Client: My target is the phosphatase-like domain-containing protein of the beta-lactamase hydrolase-like group, from Erythrobacteraceae, possibly just one domain of it.

Target: MDGLIDLDNKLHVFTRAPNEADLRDLSRAGIRSVVNLRAPGENGEVLAPVTEGEVAAKSGLAYLSFPVTPADLNARTASTIRAEMEQLPTPIAIHCASGKRASLMALAHWAHRQDAGASEAAAKAEAAGLKVSEADLQPLIEP

Starting 93-residue minibinder: MEPREVVKDGREGLYVPKDDLAEGARFQRRMREIGVLVEIERDKENEGYYFVPSEIPEEERRKGEERVERLKREYRRLMEEFRRLLEEKRRRR

The two are predicted to dock like this:
Amino acid sequence: MDGLIDLDNKLHVFTRAPNEADLRDLSRAGIRSVVNLRAPGENGEVLAPVTEGEVAAKSGLAYLSFPVTPADLNARTASTIRAEMEQLPTPIAIHCASGKRASLMALAHWAHRQDAGASEAAAKAEAAGLKVSEADLQPLIEP
Amino acid sequence: MEPREVVKDGREGLYVPKDDLAEGARFQRRMREIGVLVEIERDKENEGYYFVPSEIPEEERRKGEERVERLKREYRRLMEEFRRLLEEKRRRR
Repeated sequence: MDGLIDLDNKLHVFTRAPNEADLRDLSRAGIRSVVNLRAPGENGEVLAPVTEGEVAAKSGLAYLSFPVTPADLNARTASTIRAEMEQLPTPIAIHCASGKRASLMALAHWAHRQDAGASEAAAKAEAAGLKVSEADLQPLIEP
Repeated sequence: MEPREVVKDGREGLYVPKDDLAEGARFQRRMREIGVLVEIERDKENEGYYFVPSEIPEEERRKGEERVERLKREYRRLMEEFRRLLEEKRRRR
């Protein structure tokens, strides 16, 4: 599926904000849960969060709304999101507006599962085609 | 501010300050377990969010009045549970 990046068999990044057709396509691609990191009313909103949740439910997707702002790009937030994602049916697709926040949170989760550091997460990002750096990842991954 | 029970547009829900979003995620998880979708709205005046249940889905309504009443009872039980948890957290602070 275009825009869907696999980190492993349980965790995927969707690199844009999904429209209604994207949510149906995610379900057909085998995704079972969607995590939306956008705050309600962000610039460039494709679906309002209430509408996204309704469409996700109709498509058979579990849905979690967890707003993340730039100030929230830290290890505490990553740990909190990780704990809630562990309660969701897998595979999970995580998204924001353009994919950066989603990539960072997904890679922090991946790194935790791999017992890996920021350097390894950055290498994973590069291999997957995700445009985030080690410097971006360091605040989310505790040494 | 702190997480609290609210009524929004005639529906009982939860208000969650930005720094307590774990509680909003927990609320969504518990509602998902009983089949209730949660709507999220940004508080324009403070840093926080409203978490409010969506209307009962048409599919559930078609299963009959007993099913609708069961969902309402389950929802009321969960809201009471959240109210007690939030009161307990306030006493520990």

What is the site like?

Consultant: It centres on the target's strand from Y63 to F66 and the loop residues P40 and P67. One helical flank carries V50, G53, E54 and A57; the other carries D72, R76, T80, E84 and Q87. All structures and binding outcomes here are computed estimates, with nothing measured. We compare each binder mutant with the reference, meaning the best design so far.

Client: What is your verdict on R29Y+E39K: a help, a hindrance, or neither?

Consultant: A large predicted hindrance, with no reliable pose. In the reference, R29 on the binder's first helix forms a salt bridge with target E84 and lies against Q87, while strand residue E39 touches target V50. Tyrosine cannot keep that charge pair, though either mutation could be responsible.

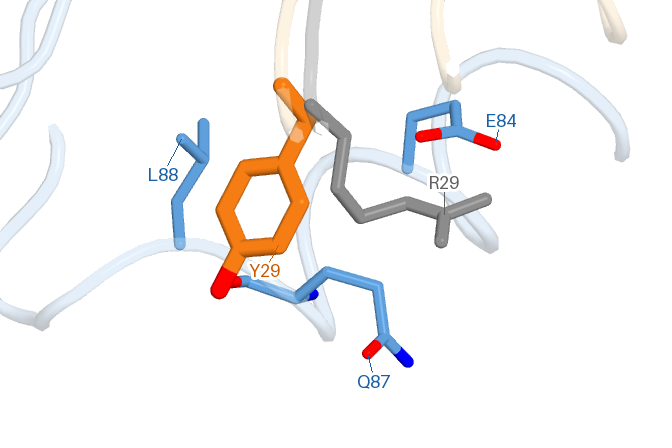
R29Y overlaid on the reference pose near target E84, Q87 and L88, with the old side chain gray, the new one orange and target residues blue. The close-ups each come from a single predicted structure, whose polar contacts are dashed; the text follows the consensus of the predictions, so the two can differ.

Client: Is A22S+R26K going to bind worse?

Consultant: Yes, far worse in the prediction, which finds no convincing pose. Both positions lie on the first helix, A22 grazing target T80 and R26 grazing target E84. Such light contacts do not explain the loss.

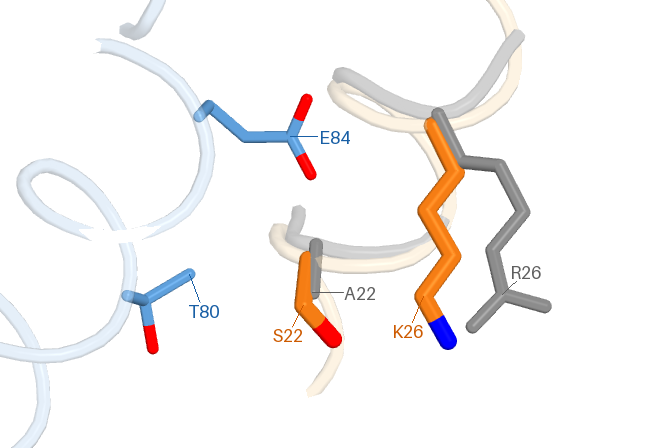
A22S+R26K beside target T80 and E84.

Client: Could A25S+R26N+R32A give a tighter hold?

Consultant: No, the modelled hold is much looser, and the placement is uncertain. Binder A25 nestles against target F66 and E84, and R32 brushes the target around L64. Serine adds polarity beside an aromatic ring and two positive charges disappear, but I cannot separate these effects.

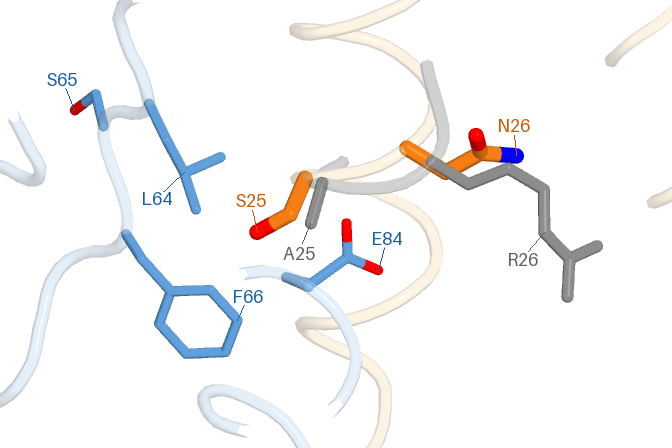
A25S+R26N near target L64, S65, F66 and E84.

Client: How would you judge Q28L?

Consultant: A major hindrance to predicted binding, leaving no trustworthy pose. Q28, on the first helix, rests on target L64 and S65 and hydrogen bonds to the S65 backbone. Leucine cannot make that bond, which suggests this strand edge needs a polar partner.

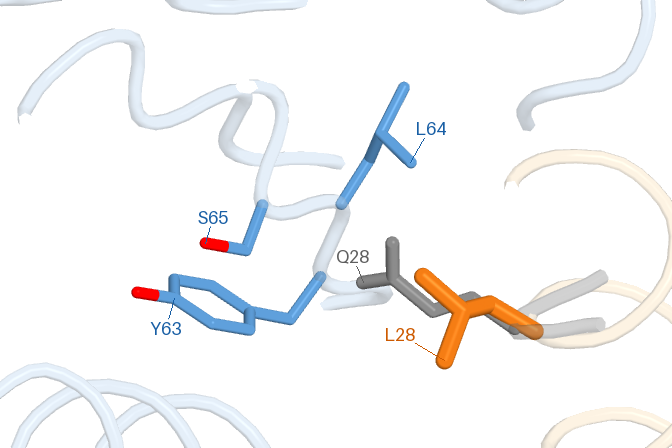
Q28L overlaid on the reference pose by target Y63, L64 and S65.

Client: Will A25H+L37Y bind worse?

Consultant: Yes, it is expected to be much worse, and no clear pose emerges. Binder A25 sits against target F66, and strand residue L37 against target G53 and E54. Either new ring may be too bulky for these close fits.

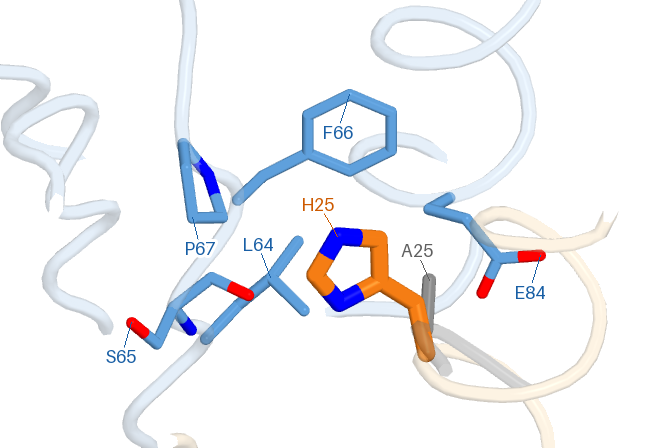
A25H overlaid on the reference pose near target F66, P67 and E84.

Client: Might R26S alone tighten the hold?

Consultant: No, the computed hold is far looser, with no dependable pose. Binder R26 only skims target E84, so direct contact explains little. Arginine may offer longer-range attraction or support its own helix, though the earlier lysine mutant, which also carries A22S, keeps the charge and still fares badly.

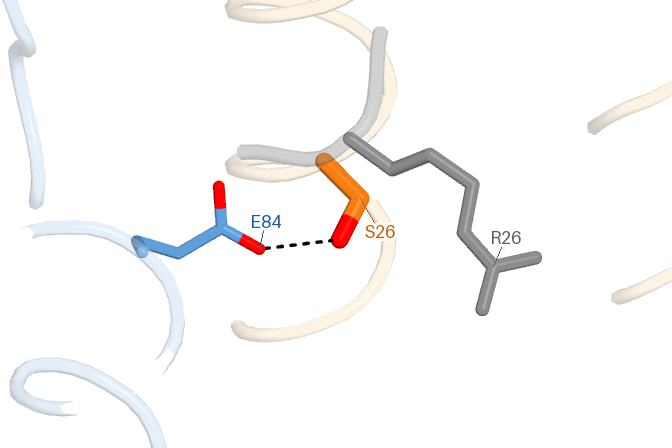
R26S beside target E84.

Client: Does E2R+V7E+E55V help, hinder, or neither?

Consultant: It hinders, by prediction. Binder position 2 is in a loop, and 7 and 55 are in strands. None holds a steady target contact before or after, so the interface offers no explanation.

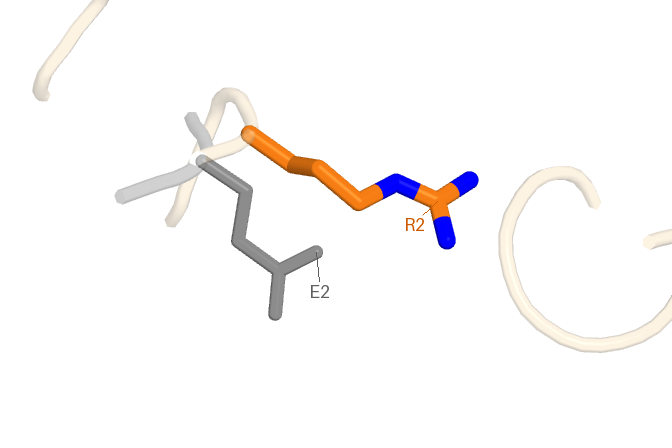
E2R, with no target residue close enough to show.

Client: Is E39L going to bind worse?

Consultant: No, it is predicted to bind better, and becomes the reference. Binder E39 touches target V50, whereas leucine packs against both V50 and E54. It probably suits the valine better and removes a negative charge near E54. Binder L37 also gains contact with target Y63, and binder R42 hydrogen bonds to the target's P40 backbone.

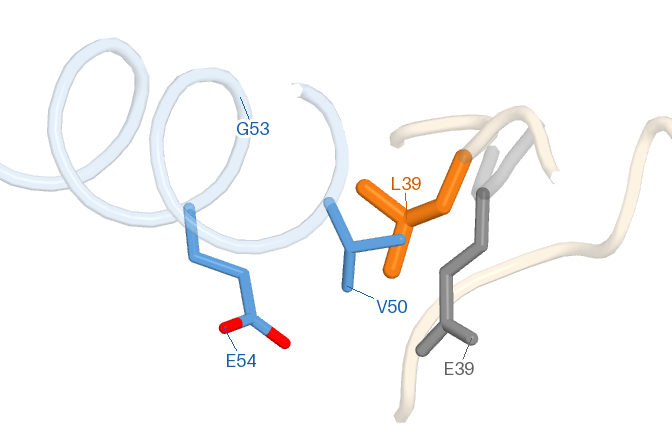
E39L with target V50, G53 and E54.

Client: Could E55V+R83L strengthen the hold?

Consultant: Yes, the predicted hold is tighter, and both mutations carry forward. Neither strand position 55 nor helix position 83 steadily touches the target, so the effect looks indirect. The pose shifts: binder D19 gains a salt bridge with target R76, and binder L21 leaves target P67 for R76 and T80. Binder K18 loses its bridge to target D72.

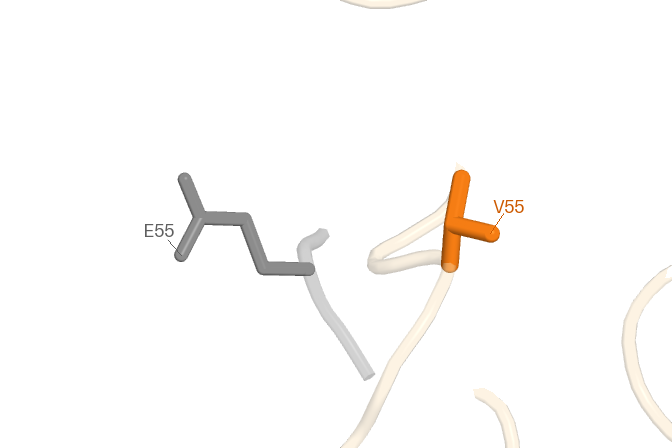
E55V with the old binder overlaid on the new pose and no target residue close enough to show.

Client: What is your verdict on F27L+I34A?

Consultant: A large hindrance in the model. Neither first-helix position has a steady target contact before or after, yet binder L21, A25 and R42 lose their respective contacts with target R76, F66 and A71. Smaller hydrophobic side chains may weaken the packing that positions this helix.

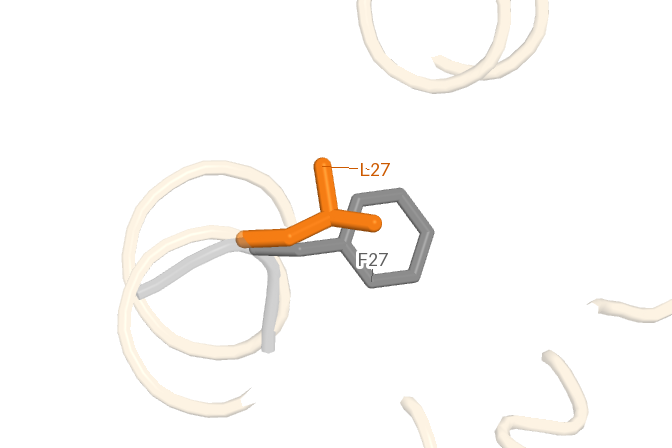
F27L, with no target residue near enough to draw.

Client: Does K18Y+D19E+Y49E bind worse?

Consultant: Yes, far worse by prediction. In the binder's loop, K18 lies against the like-charged target R76, while D19 forms a salt bridge with it; both replacements merely brush it. Binder strand residue Y49 hydrogen bonds to target D72, but glutamate makes no steady contact, perhaps being repelled. The pose shifts, and the blame cannot be divided.

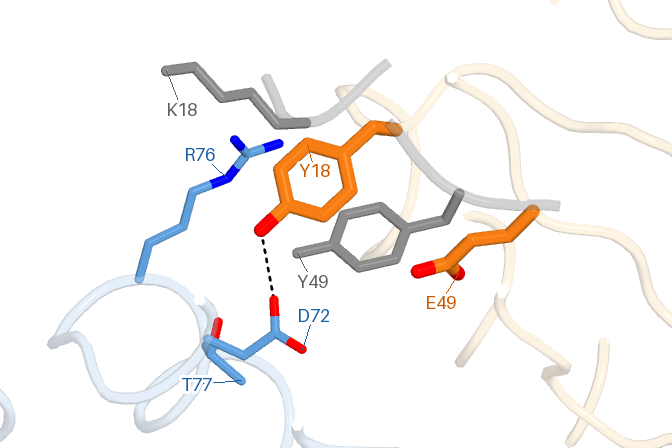
K18Y+Y49E near target D72, R76 and T77.

Client: Could A25N+R42W give a firmer hold?

Consultant: No, a much looser one is expected, without a credible pose. Asparagine may crowd target F66 where binder A25 fits. Binder strand residue R42 touches target A71 and forms a salt bridge with D72, which tryptophan cannot do. Either could matter.

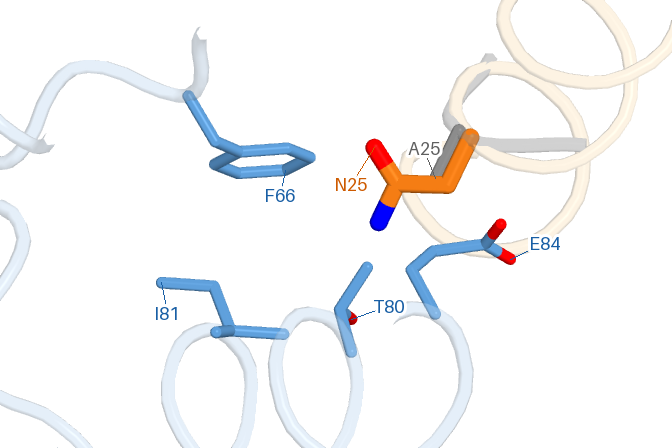
A25N overlaid on the reference pose among target F66, T80, I81 and E84.

Client: Is K18Q+E59S+R70E a help, a hindrance, or neither?

Consultant: A predicted help, so all three join the reference. Binder Q18 still lies against target R76, but replaces lysine's like-charge pairing with hydrogen bonds. That is a plausible cause, though not isolated from the helix mutations at 59 and 70, which make no steady target contact.

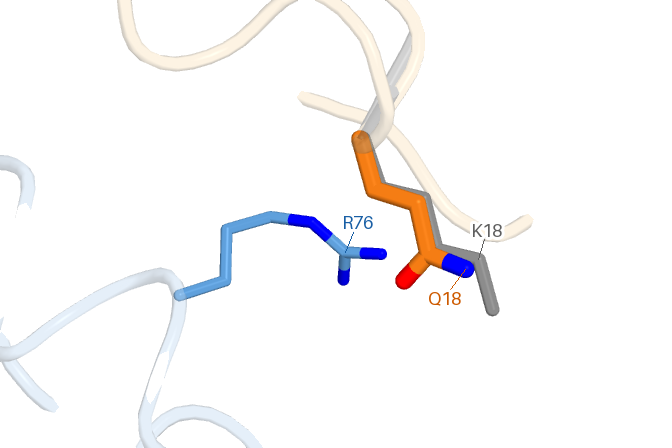
K18Q beside target R76.

Client: Will E80R bind worse?

Consultant: No, about equally in the prediction, so the reference stays. This binder helix position has no steady target contact with either charge. Elsewhere, binder E58 comes near the like-charged target E54, with no evident cost.

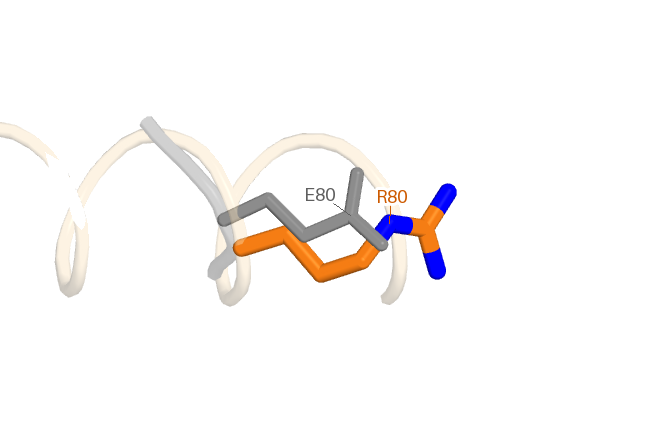
E80R, with no target residue close enough to show.

Client: Could Q18K+R26E+L39E tighten the hold?

Consultant: No, the modelled hold is far looser, with no settled pose. The mutant gives up binder Q18's hydrogen bonds to target R76, returns a charge beside target V50, and puts an acid near target E84. The starting design finds a pose with K18 and E39, so I suspect R26E, without proof.

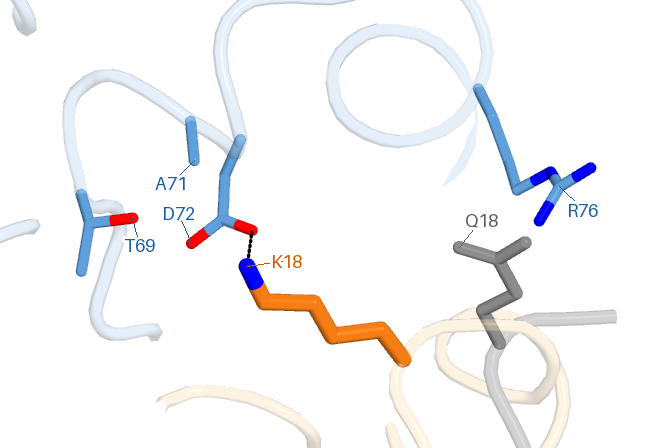
Q18K near target T69, A71, D72 and R76.

Client: And your verdict on R42P?

Consultant: A hindrance to predicted binding. Proline finds contacts with target A39, P67 and T69, but surrenders arginine's salt bridge with target D72, and binder L21 slips off target R76 and T80. The new packing apparently cannot compensate, and proline may also distort the binder's strand.

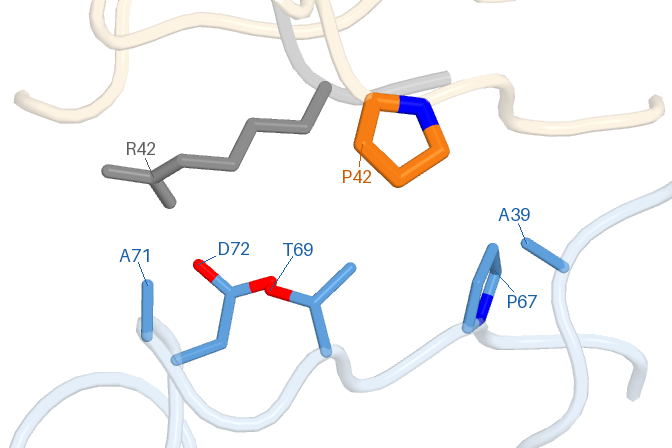
R42P among target A39, P67, T69, A71 and D72.

Client: Is V55Q+P57L going to bind worse?

Consultant: No, the prediction is better, making this the reference. Neither original residue steadily touches the target. Now binder Q55 packs against target V50 and hydrogen bonds to E54, while loop residue L57 covers target E54 and A57. Together, the longer side chains seem to extend the interface enough to outweigh binder Q18's lost hydrogen bonds to target R76.

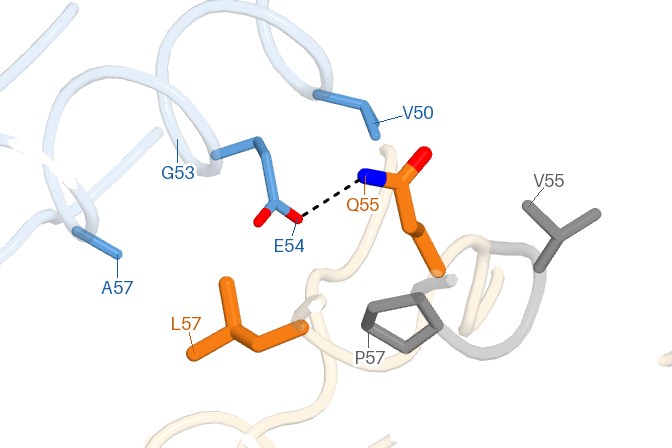
V55Q+P57L against target V50, G53, E54 and A57.

Client: Might L37F+L39K give a tighter hold?

Consultant: No, the computed hold is much looser, and no pose is convincing. Binder L37 fits against target V50, G53 and E54, and L39 against target P40 and V50. Phenylalanine may crowd this patch, and lysine brings charge to a nonpolar contact; neither is tested alone.

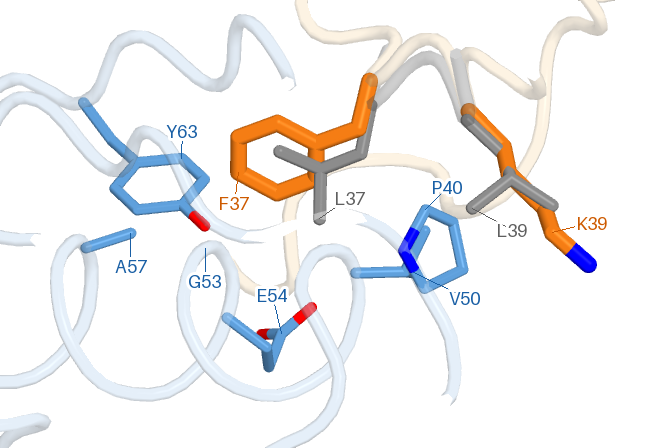
L37F+L39K overlaid on the reference pose near target P40, V50, G53 and E54.

Client: Which design comes out best overall?

Consultant: The one carrying K18Q+E39L+E55Q+P57L+E59S+R70E+R83L relative to the start. It is predicted to bind far better, with a confidently modelled interface.

Its sequence: MEPREVVKDGREGLYVPQDDLAEGARFQRRMREIGVLVLIERDKENEGYYFVPSQILESERRKGEERVEELKREYRRLMEEFLRLLEEKRRRR

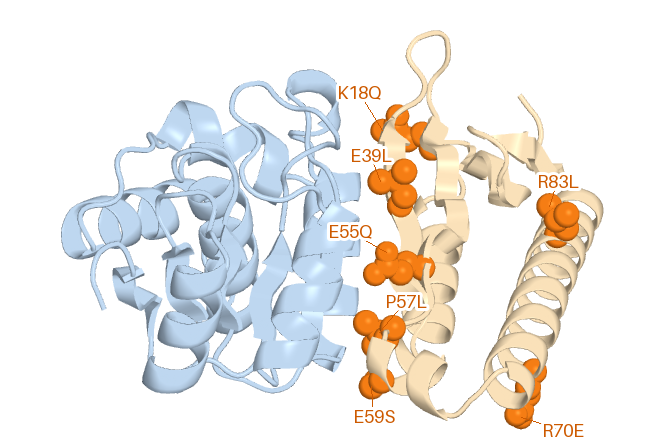
The whole final complex, with the target pale blue, the binder pale orange and side chains that differ from the start as orange spheres.

Client: So what does this target want from a binder?

Consultant: The predictions favor a nonpolar centre bordered by matched polar groups. On the binder's first helix, that means L21 and a small A25 against target F66, Q28 hydrogen bonding to the target's S65 backbone, and R29 pairing with target E84. They also favor keeping R26, despite its slight contact.

On the binder's strands and the loop that follows, they favor aliphatic L37, L39, I40 and L57 over target P40, V50, G53, A57 and P67, with Q55 hydrogen bonding to target E54. On the other flank, binder R42 and Y49 meet target D72, while acidic D19 and neutral Q18 suit target R76.

They argue against losing the hydrogen bond at binder position 28 or the salt bridge at 42, and against charge at 39. More tentatively, since these mutations come in combinations, they disfavor larger or polar residues at 25, aromatic rings at 37, and shrinking F27 and I34.